Researcher: Which surface of the target does the binder cover?

Modeller: The target is archaeal ribonuclease P protein component 4, and the site spans helices, strands and loops, mixing hydrophobic and charged side chains. Structures and binding changes alike are computed predictions, not measurements.

Researcher: The target sequence is MRRRKDAQKARDLALQRMERLFSLAAAAAQELHPERSDRYVQIARQISTRTRVRMPRHLKRLFCKHCGGFLSPSSARVRLHDGVLTSTCLRCEKQTRRPYYAKKGANAR

The binder, a nanobody numbered sequentially along its chain, starts as QLQLVESGGGLVQAGGSMRLSCAASRNIVGYIMGWHRQAPGKQRELVAKIDLWIAEYADSVKGRFTISRDNTKNTVYLQMNSLKVEDTAVYYCAAYSYRDGKYYWGQGTQVTVSS

Modelled complex:
Amino acid sequence: MRRRKDAQKARDLALQRMERLFSLAAAAAQELHPERSDRYVQIARQISTRTRVRMPRHLKRLFCKHCGGFLSPSSARVRLHDGVLTSTCLRCEKQTRRPYYAKKGANAR
Amino acid sequence: QLQLVESGGGLVQAGGSMRLSCAASRNIVGYIMGWHRQAPGKQRELVAKIDLWIAEYADSVKGRFTISRDNTKNTVYLQMNSLKVEDTAVYYCAAYSYRDGKYYWGQGTQVTVSS
Repeated sequence: MRRRKDAQKARDLALQRMERLFSLAAAAAQELHPERSDRYVQIARQISTRTRVRMPRHLKRLFCKHCGGFLSPSSARVRLHDGVLTSTCLRCEKQTRRPYYAKKGANAR
Repeated sequence: QLQLVESGGGLVQAGGSMRLSCAASRNIVGYIMGWHRQAPGKQRELVAKIDLWIAEYADSVKGRFTISRDNTKNTVYLQMNSLKVEDTAVYYCAAYSYRDGKYYWGQGTQVTVSS
């Protein structure tokens, strides 16, 4: 029982740190400090690797998985076509495609 | 747990403007944020949503309403211009989490447009 609670606390702490780092990355990008944004993403990815806590999907979509850079209007081109969101990283020119927004059932009601 | 609080509603004359704000209790980075509205006797409808920096609008408000977000303040805005009586409704802020697969809703703020 104590061991399971300790493991859950460690996982929750890692997730909280990753969440905070992405908040800092978004703020830095908004203030036109992309180097700081990229640094915060790098630290968050190191936490995920070191702790073996998988980065949540809502955070994974905020950086380029190929080059590790934070995605912002200045570092990525985003296009919506037929319900598919295509993101092109302007650093490495690689694309990621995914369905745009939640499933209809989740968002309709 | 994410809590959303709307503000900025009230009474406005037709043709006027109003700005709604939605303050989040936590970091909203990575969420799809949106505004919905419900007029008396009608179903709640999507007004605007924003994912990353990409916004979409209901046809009835295109060109008049603008959604935006400020990630440093964990706040989402709805700028409403050229208001019509038909825009009268309770406006709700919404957040969708890819993490949880669920919506979080505010309590709503009343917007009343008088002719």

Each step builds on the best design so far, the parent sequence. Do Asp51Tyr and Glu56Gln, both in CDR2, weaken the interaction?

Modeller: Yes, the pair is predicted to weaken it. Both swaps remove a negative charge, but neither design has a reliable pose, so no contact explains the loss.

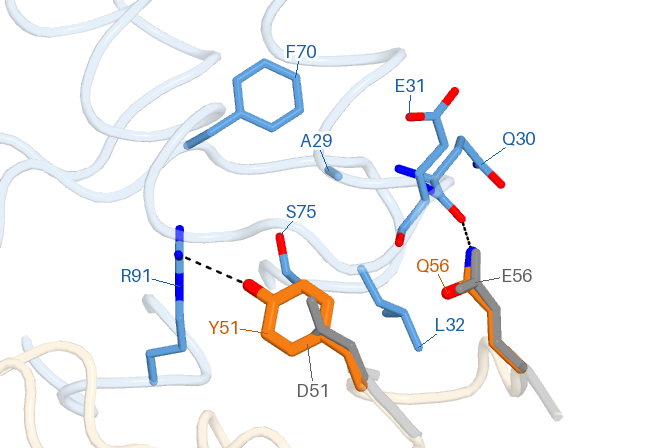
Asp51Tyr and Glu56Gln, with the old binder laid onto the new pose, old side chains gray, new ones orange, and target residues including Gln30, Glu31 and Phe70 blue. Throughout, dashed lines are the polar contacts of just the one model drawn; the text counts only contacts that most of the models share.

Researcher: Is Gly30Arg, in CDR1, a stronger binder than the parent sequence?

Modeller: No, it is predicted to be weaker. Arginine adds bulk and charge and restricts the backbone, but the pose is too uncertain to say which matters.

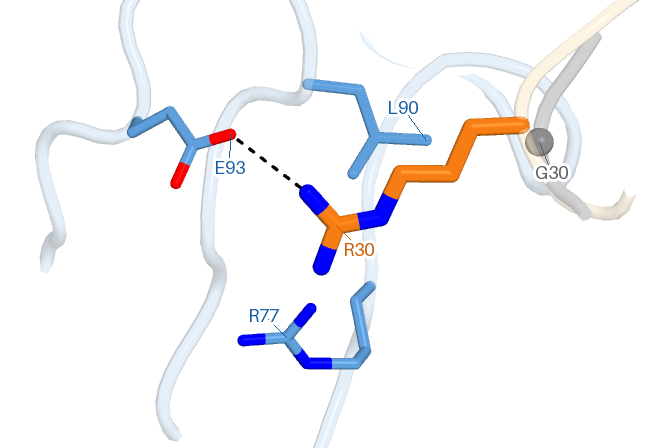
Gly30Arg, overlaid on the new pose, with target Arg77, Leu90 and Glu93.

Researcher: Would Ile54Thr, in CDR2, outcompete the parent sequence?

Modeller: No, it would be expected to lose. The side chain becomes smaller and more polar, with no dependable contacts to interpret.

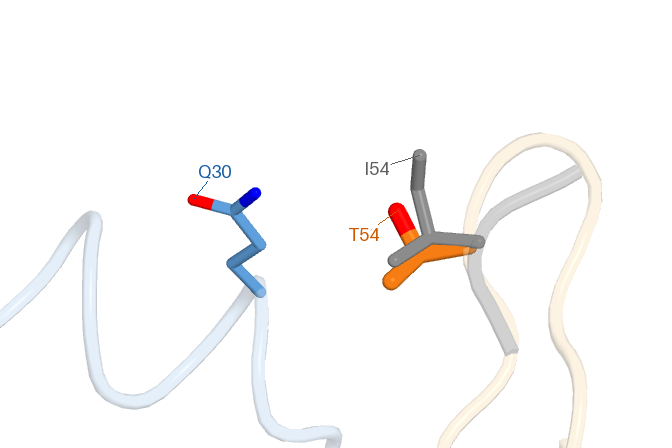
Ile54Thr, overlaid on the new pose, with target Gln30.

Researcher: Where does neighbouring Trp53Asn land?

Modeller: Below the parent sequence in predicted binding. Losing a broad aromatic surface may be the cost, though the binder's placement remains unsettled.

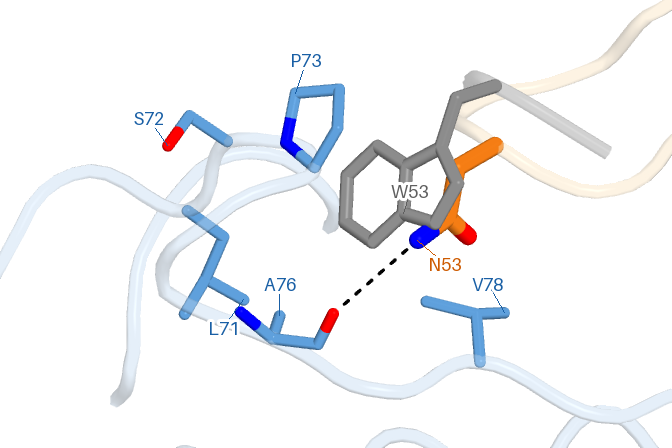
Trp53Asn with target Leu71, Pro73 and Val78.

Researcher: How would you classify Ile54Pro?

Modeller: As affinity-reducing in the prediction. Like threonine, proline offers less hydrophobic reach than isoleucine, a possible shared cause that no reliable pose confirms.

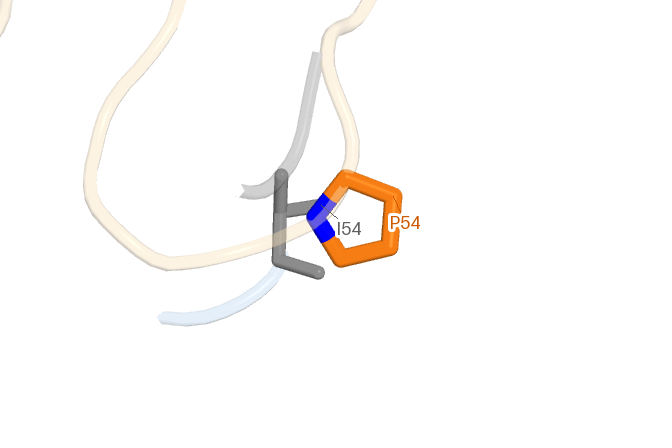
Ile54Pro, overlaid on the new pose, with no target residue close enough to draw.

Researcher: How should Glu56Ala in CDR2 with Tyr103Glu in CDR3 be ranked?

Modeller: Level with the parent sequence in modelled binding. One acid goes and another arrives, the pose stays unresolved, and neither swap is kept.

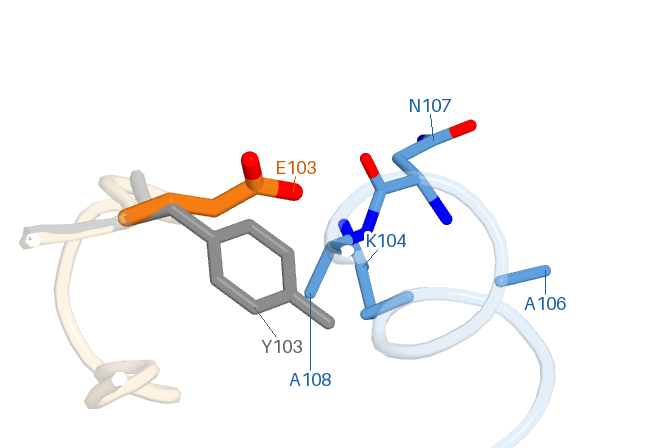
Tyr103Glu with target Lys104, Ala106 and Asn107.

Researcher: Does Lys49Leu, in CDR2, weaken the interaction?

Modeller: No, the predicted interaction is essentially unaffected. The variant does take a defined pose, with leucine against target Leu80, Leu85 and Tyr100, but that hydrophobic match brings no clear advantage. The starting design remains the parent sequence.

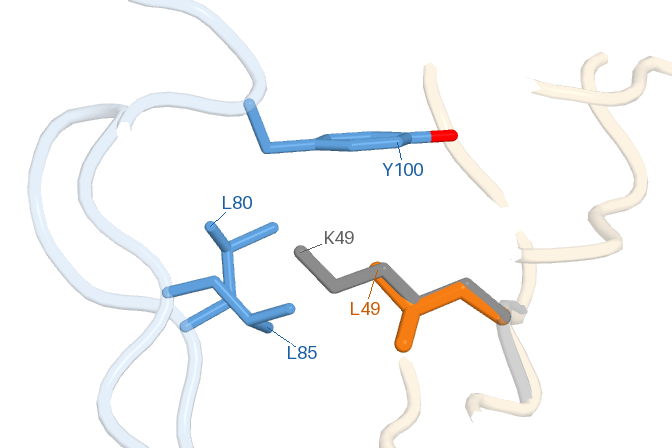
Lys49Leu, overlaid on the new pose, with target Leu80, Leu85 and Tyr100.

Researcher: Is Ile32Glu, in CDR1, a stronger binder?

Modeller: Yes, it is predicted to be stronger, and it becomes the parent sequence. Where isoleucine had no trustworthy placement, glutamate hydrogen-bonds to target Tyr100 and lies against target Lys103, forming a salt bridge. An acid plausibly suits this basic tail of the target.

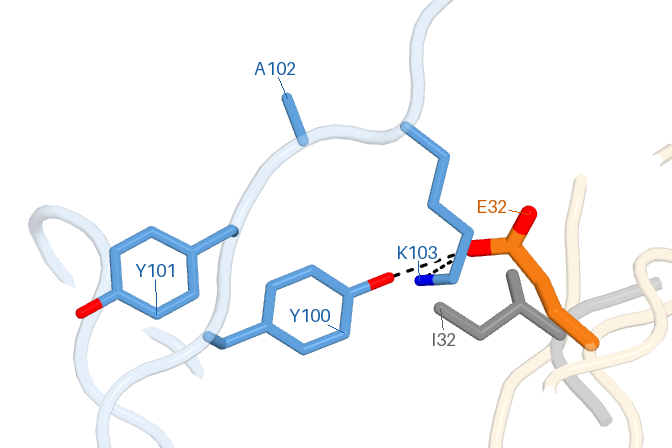
Ile32Glu with target Tyr100 through Lys103.

Researcher: Would Asp51Gly, in CDR2, outcompete that new parent sequence?

Modeller: No, it would be expected to lose badly. Binder Asp51 now makes a salt bridge with target Arg61. Glycine has no side chain to offer, and the pose becomes uncertain.

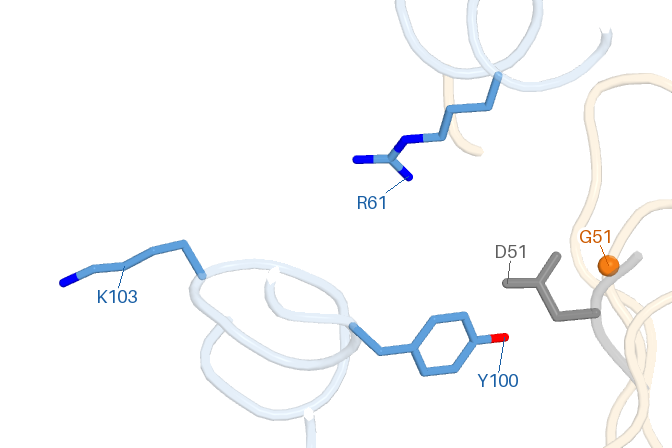
Asp51Gly with target Arg61, Tyr100 and Lys103.

Researcher: Where does Asp51Lys land?

Modeller: Far below the parent sequence in predicted binding, again without a settled pose. The acidic partner of target Arg61 becomes a positive charge, which may repel it.

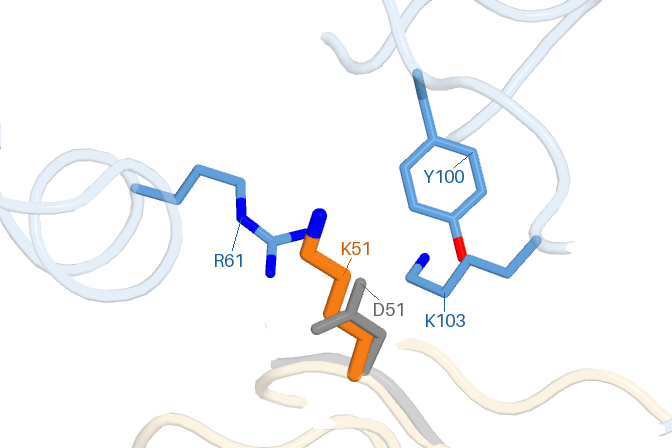
Asp51Lys, laid onto the earlier design's pose, with target Arg61, Tyr100 and Lys103.

Researcher: Is Asp51Ser affinity-enhancing, affinity-reducing or neutral?

Modeller: Strongly affinity-reducing as modelled, with no dependable pose. Serine is small and polar but uncharged. Since all three replacements fare badly, the likely requirement is the negative charge facing target Arg61.

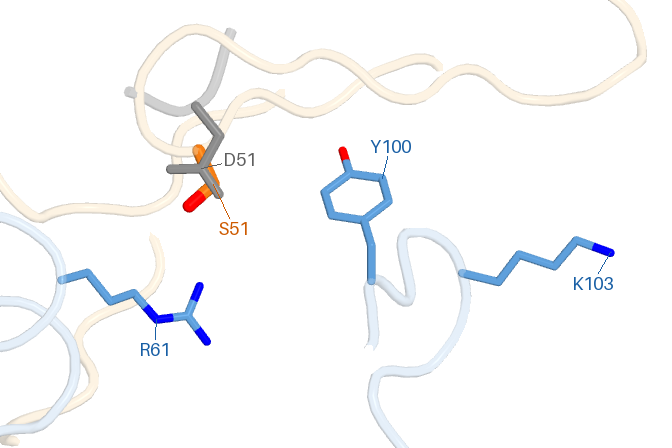
Asp51Ser with target Arg61, Tyr100 and Lys103.

Researcher: How does Val29Leu, in CDR1, rank?

Modeller: Level in predicted binding, so valine stays. Both side chains rest on target Phe22 and Ala26, and leucine also reaches target Leu62. Elsewhere, binder Asn27 gains a hydrogen bond to target Ser23 while binder Asp70 loses one to target Gln30, among other exchanges that may cancel out.

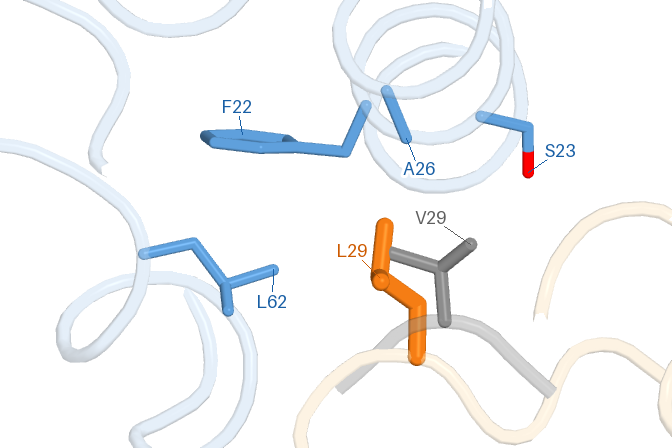
Val29Leu with target Phe22, Ala26 and Leu62.

Researcher: Do Ile54Leu in CDR2 and Tyr103Asp in CDR3 together weaken the interaction?

Modeller: No, the predicted interaction tightens, and both are carried forward. Leucine keeps isoleucine's contact with target Val78. Tyrosine lay along target Lys103 through Ala106; the shorter aspartate touches Gly105 and Ala106 and hydrogen-bonds to the latter's backbone. Binder Asp51 gains a hydrogen bond to target Tyr100, while binder Glu32 loses its salt bridge to target Lys103. Neither swap can be credited alone.

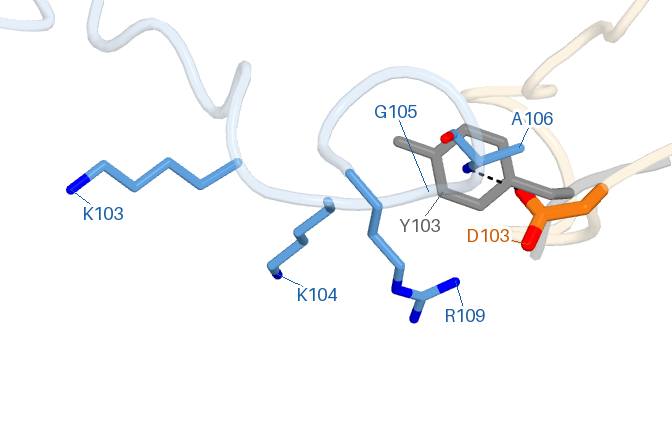
Tyr103Asp with target Lys103 through Ala106 and Arg109.

Researcher: Does Gly30Arg make a stronger binder on this parent sequence?

Modeller: No, a far weaker one by prediction. Glycine only grazes target His58, whereas arginine presses against it and forms a salt bridge with target Glu19. Those apparent gains don't explain the result. With arginine losing in both backgrounds, CDR1 may need glycine's smallness or flexibility.

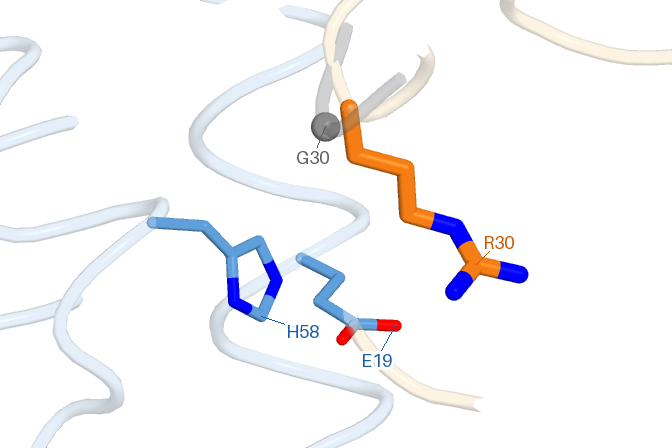
Gly30Arg with target Glu19 and His58.

Researcher: Would Glu32Tyr outcompete the parent sequence?

Modeller: No, it is expected to lose by a wide margin. Binder Glu32 at this stage hydrogen-bonds through its backbone to target Asn107. Tyrosine instead meets target Arg61 and Tyr101, bonding to the latter's backbone. The pose shifts, and binder Asp51 and Asp70 lose hydrogen bonds, suggesting that the ring fits only at the expense of other contacts.

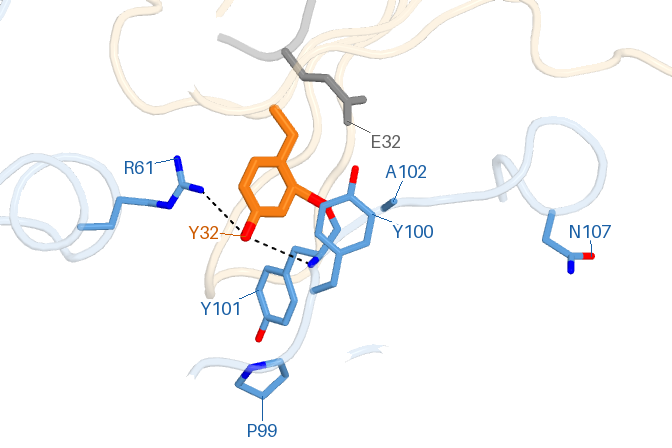
Glu32Tyr with target Arg61, Tyr101 and Asn107.

Researcher: Where does Lys49Phe land?

Modeller: Far below the parent sequence in computed binding. Lysine lies against target Asn107, while phenylalanine contacts target Tyr100, which loses its hydrogen bond with binder Asp51. Leucine was tolerated in the starting background, so the rigid ring may matter more than the lost charge.

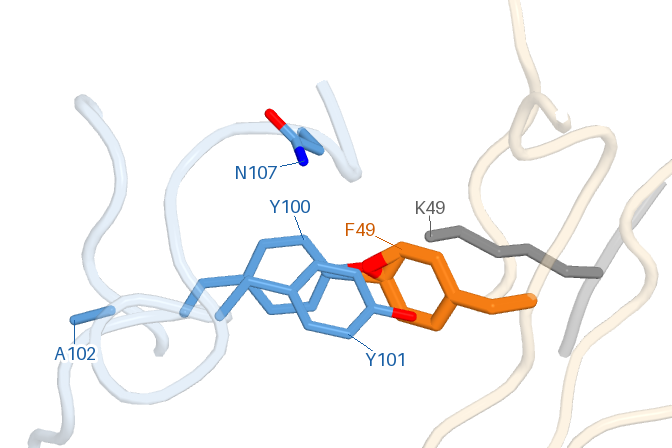
Lys49Phe with target Tyr100 and Asn107.

Researcher: How would you classify Tyr96Leu with Arg99Tyr, both in CDR3?

Modeller: As affinity-reducing in the prediction. Binder Tyr96 sits against target Lys104 and Gly105, which leucine merely brushes. Binder position 99 trades glancing contacts with target Glu19 and His58 for packing against Arg57. The pose shifts, and framework residues Asp70 and Asn71 lose hydrogen bonds to target Gln30. Either swap could be responsible.

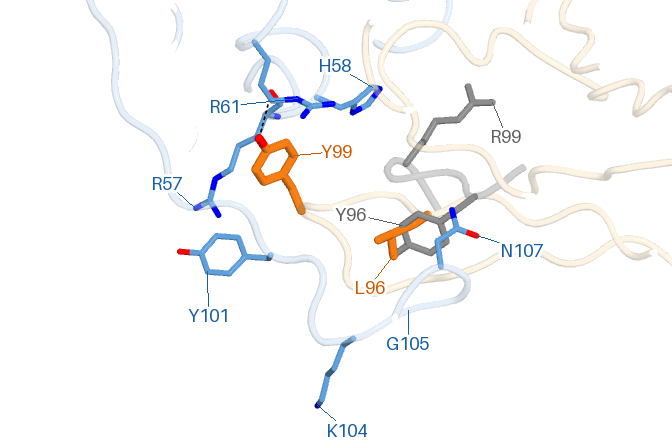
Tyr96Leu and Arg99Tyr with target Arg57, His58, Lys104 and Gly105.

Researcher: How should Leu52Phe, in CDR2, be ranked?

Modeller: Above the parent sequence in predicted binding, and it is kept. Leucine leaned on target Arg61, whereas phenylalanine reaches target Ala26, Leu62 and Phe70, a hydrophobic patch that the larger ring probably fills better. Binder Trp53 moves its packing from target Leu71, Ser72 and Ala76 to Arg61 and Leu62, and binder Glu32 gains a hydrogen bond to target Asn107.

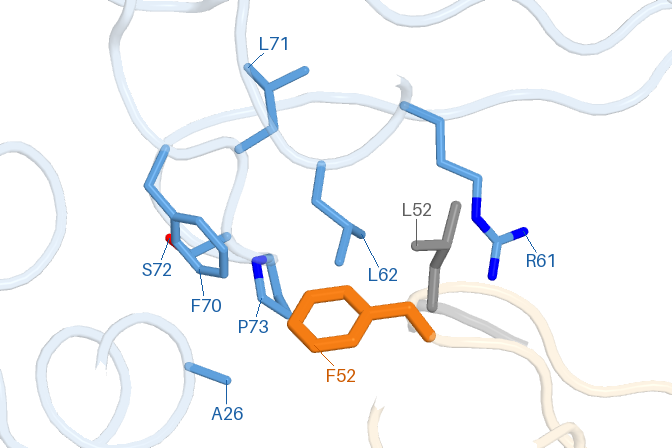
Leu52Phe with target Ala26, Arg61, Leu62 and Phe70.

Researcher: Does Asp103Ile, in CDR3, weaken the interaction?

Modeller: Yes, it is predicted to weaken it greatly. Aspartate nestles against target Gly105 and Ala106 and bonds to the Ala106 backbone. Isoleucine's side chain cannot make that bond and hardly reaches Ala106. Binder His36 also loses its bond to that backbone, and binder Val29 loses contact with target Phe22 and Ser23, so the disturbance appears to spread.

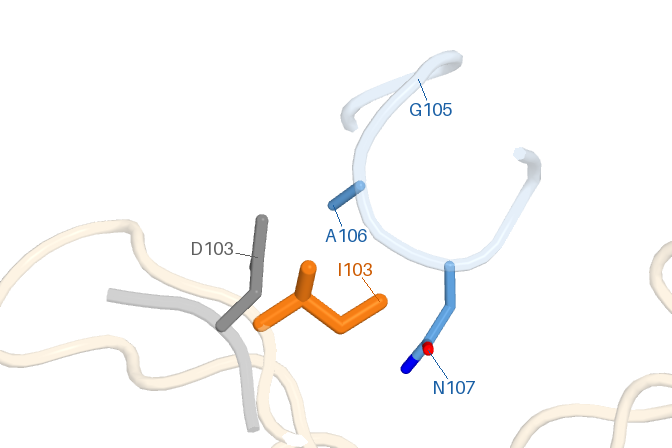
Asp103Ile with target Gly105, Ala106 and Asn107.

Researcher: Which design is best overall?

Modeller: The one carrying Ile32Glu, Leu52Phe, Ile54Leu and Tyr103Asp. It is predicted to bind far better than the start, with a confidently modelled interface.

Its sequence is QLQLVESGGGLVQAGGSMRLSCAASRNIVGYEMGWHRQAPGKQRELVAKIDFWLAEYADSVKGRFTISRDNTKNTVYLQMNSLKVEDTAVYYCAAYSYRDGKDYWGQGTQVTVSS

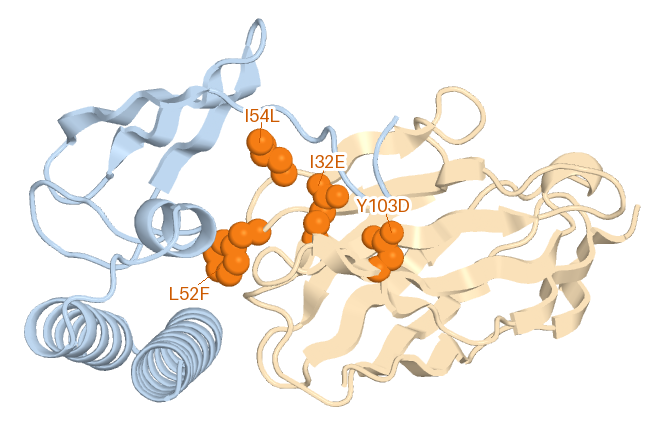
The final complex, with the target pale blue, the binder pale orange and side chains that differ from the start as orange spheres.

Researcher: What does this target want from a binder?

Modeller: In CDR2, the predictions favor an acid followed by hydrophobic side chains. Binder Asp51 pairs with target Arg61, and Phe52 covers target Ala26, Leu62 and Phe70. Binder Trp53 lies against target Arg61, Leu62 and Val78, and Leu54 against target Val78 and Leu85.

Along the target's tail, they favor hydrogen-bonding partners: binder Glu32, His36, Lys49 and Asp103 hold target Ala106 and Asn107. Beside them, binder Tyr96 rests on target Lys104 and Gly105, and binder Glu56 pairs with target Arg109. On the helical face, valine or leucine serves at binder position 29, while the framework's Asp70, Asn71 and Thr72 contact target Gln30, though no swap tests them.

The predictions disfavor removing the binder's acid at 51, or placing arginine at 30, aromatic rings at 32 or 49, asparagine at 53, threonine or proline at 54, or isoleucine at 103. Added bulk is favored where it meets the hydrophobic patch, but a new contact elsewhere is no guarantee of better predicted binding.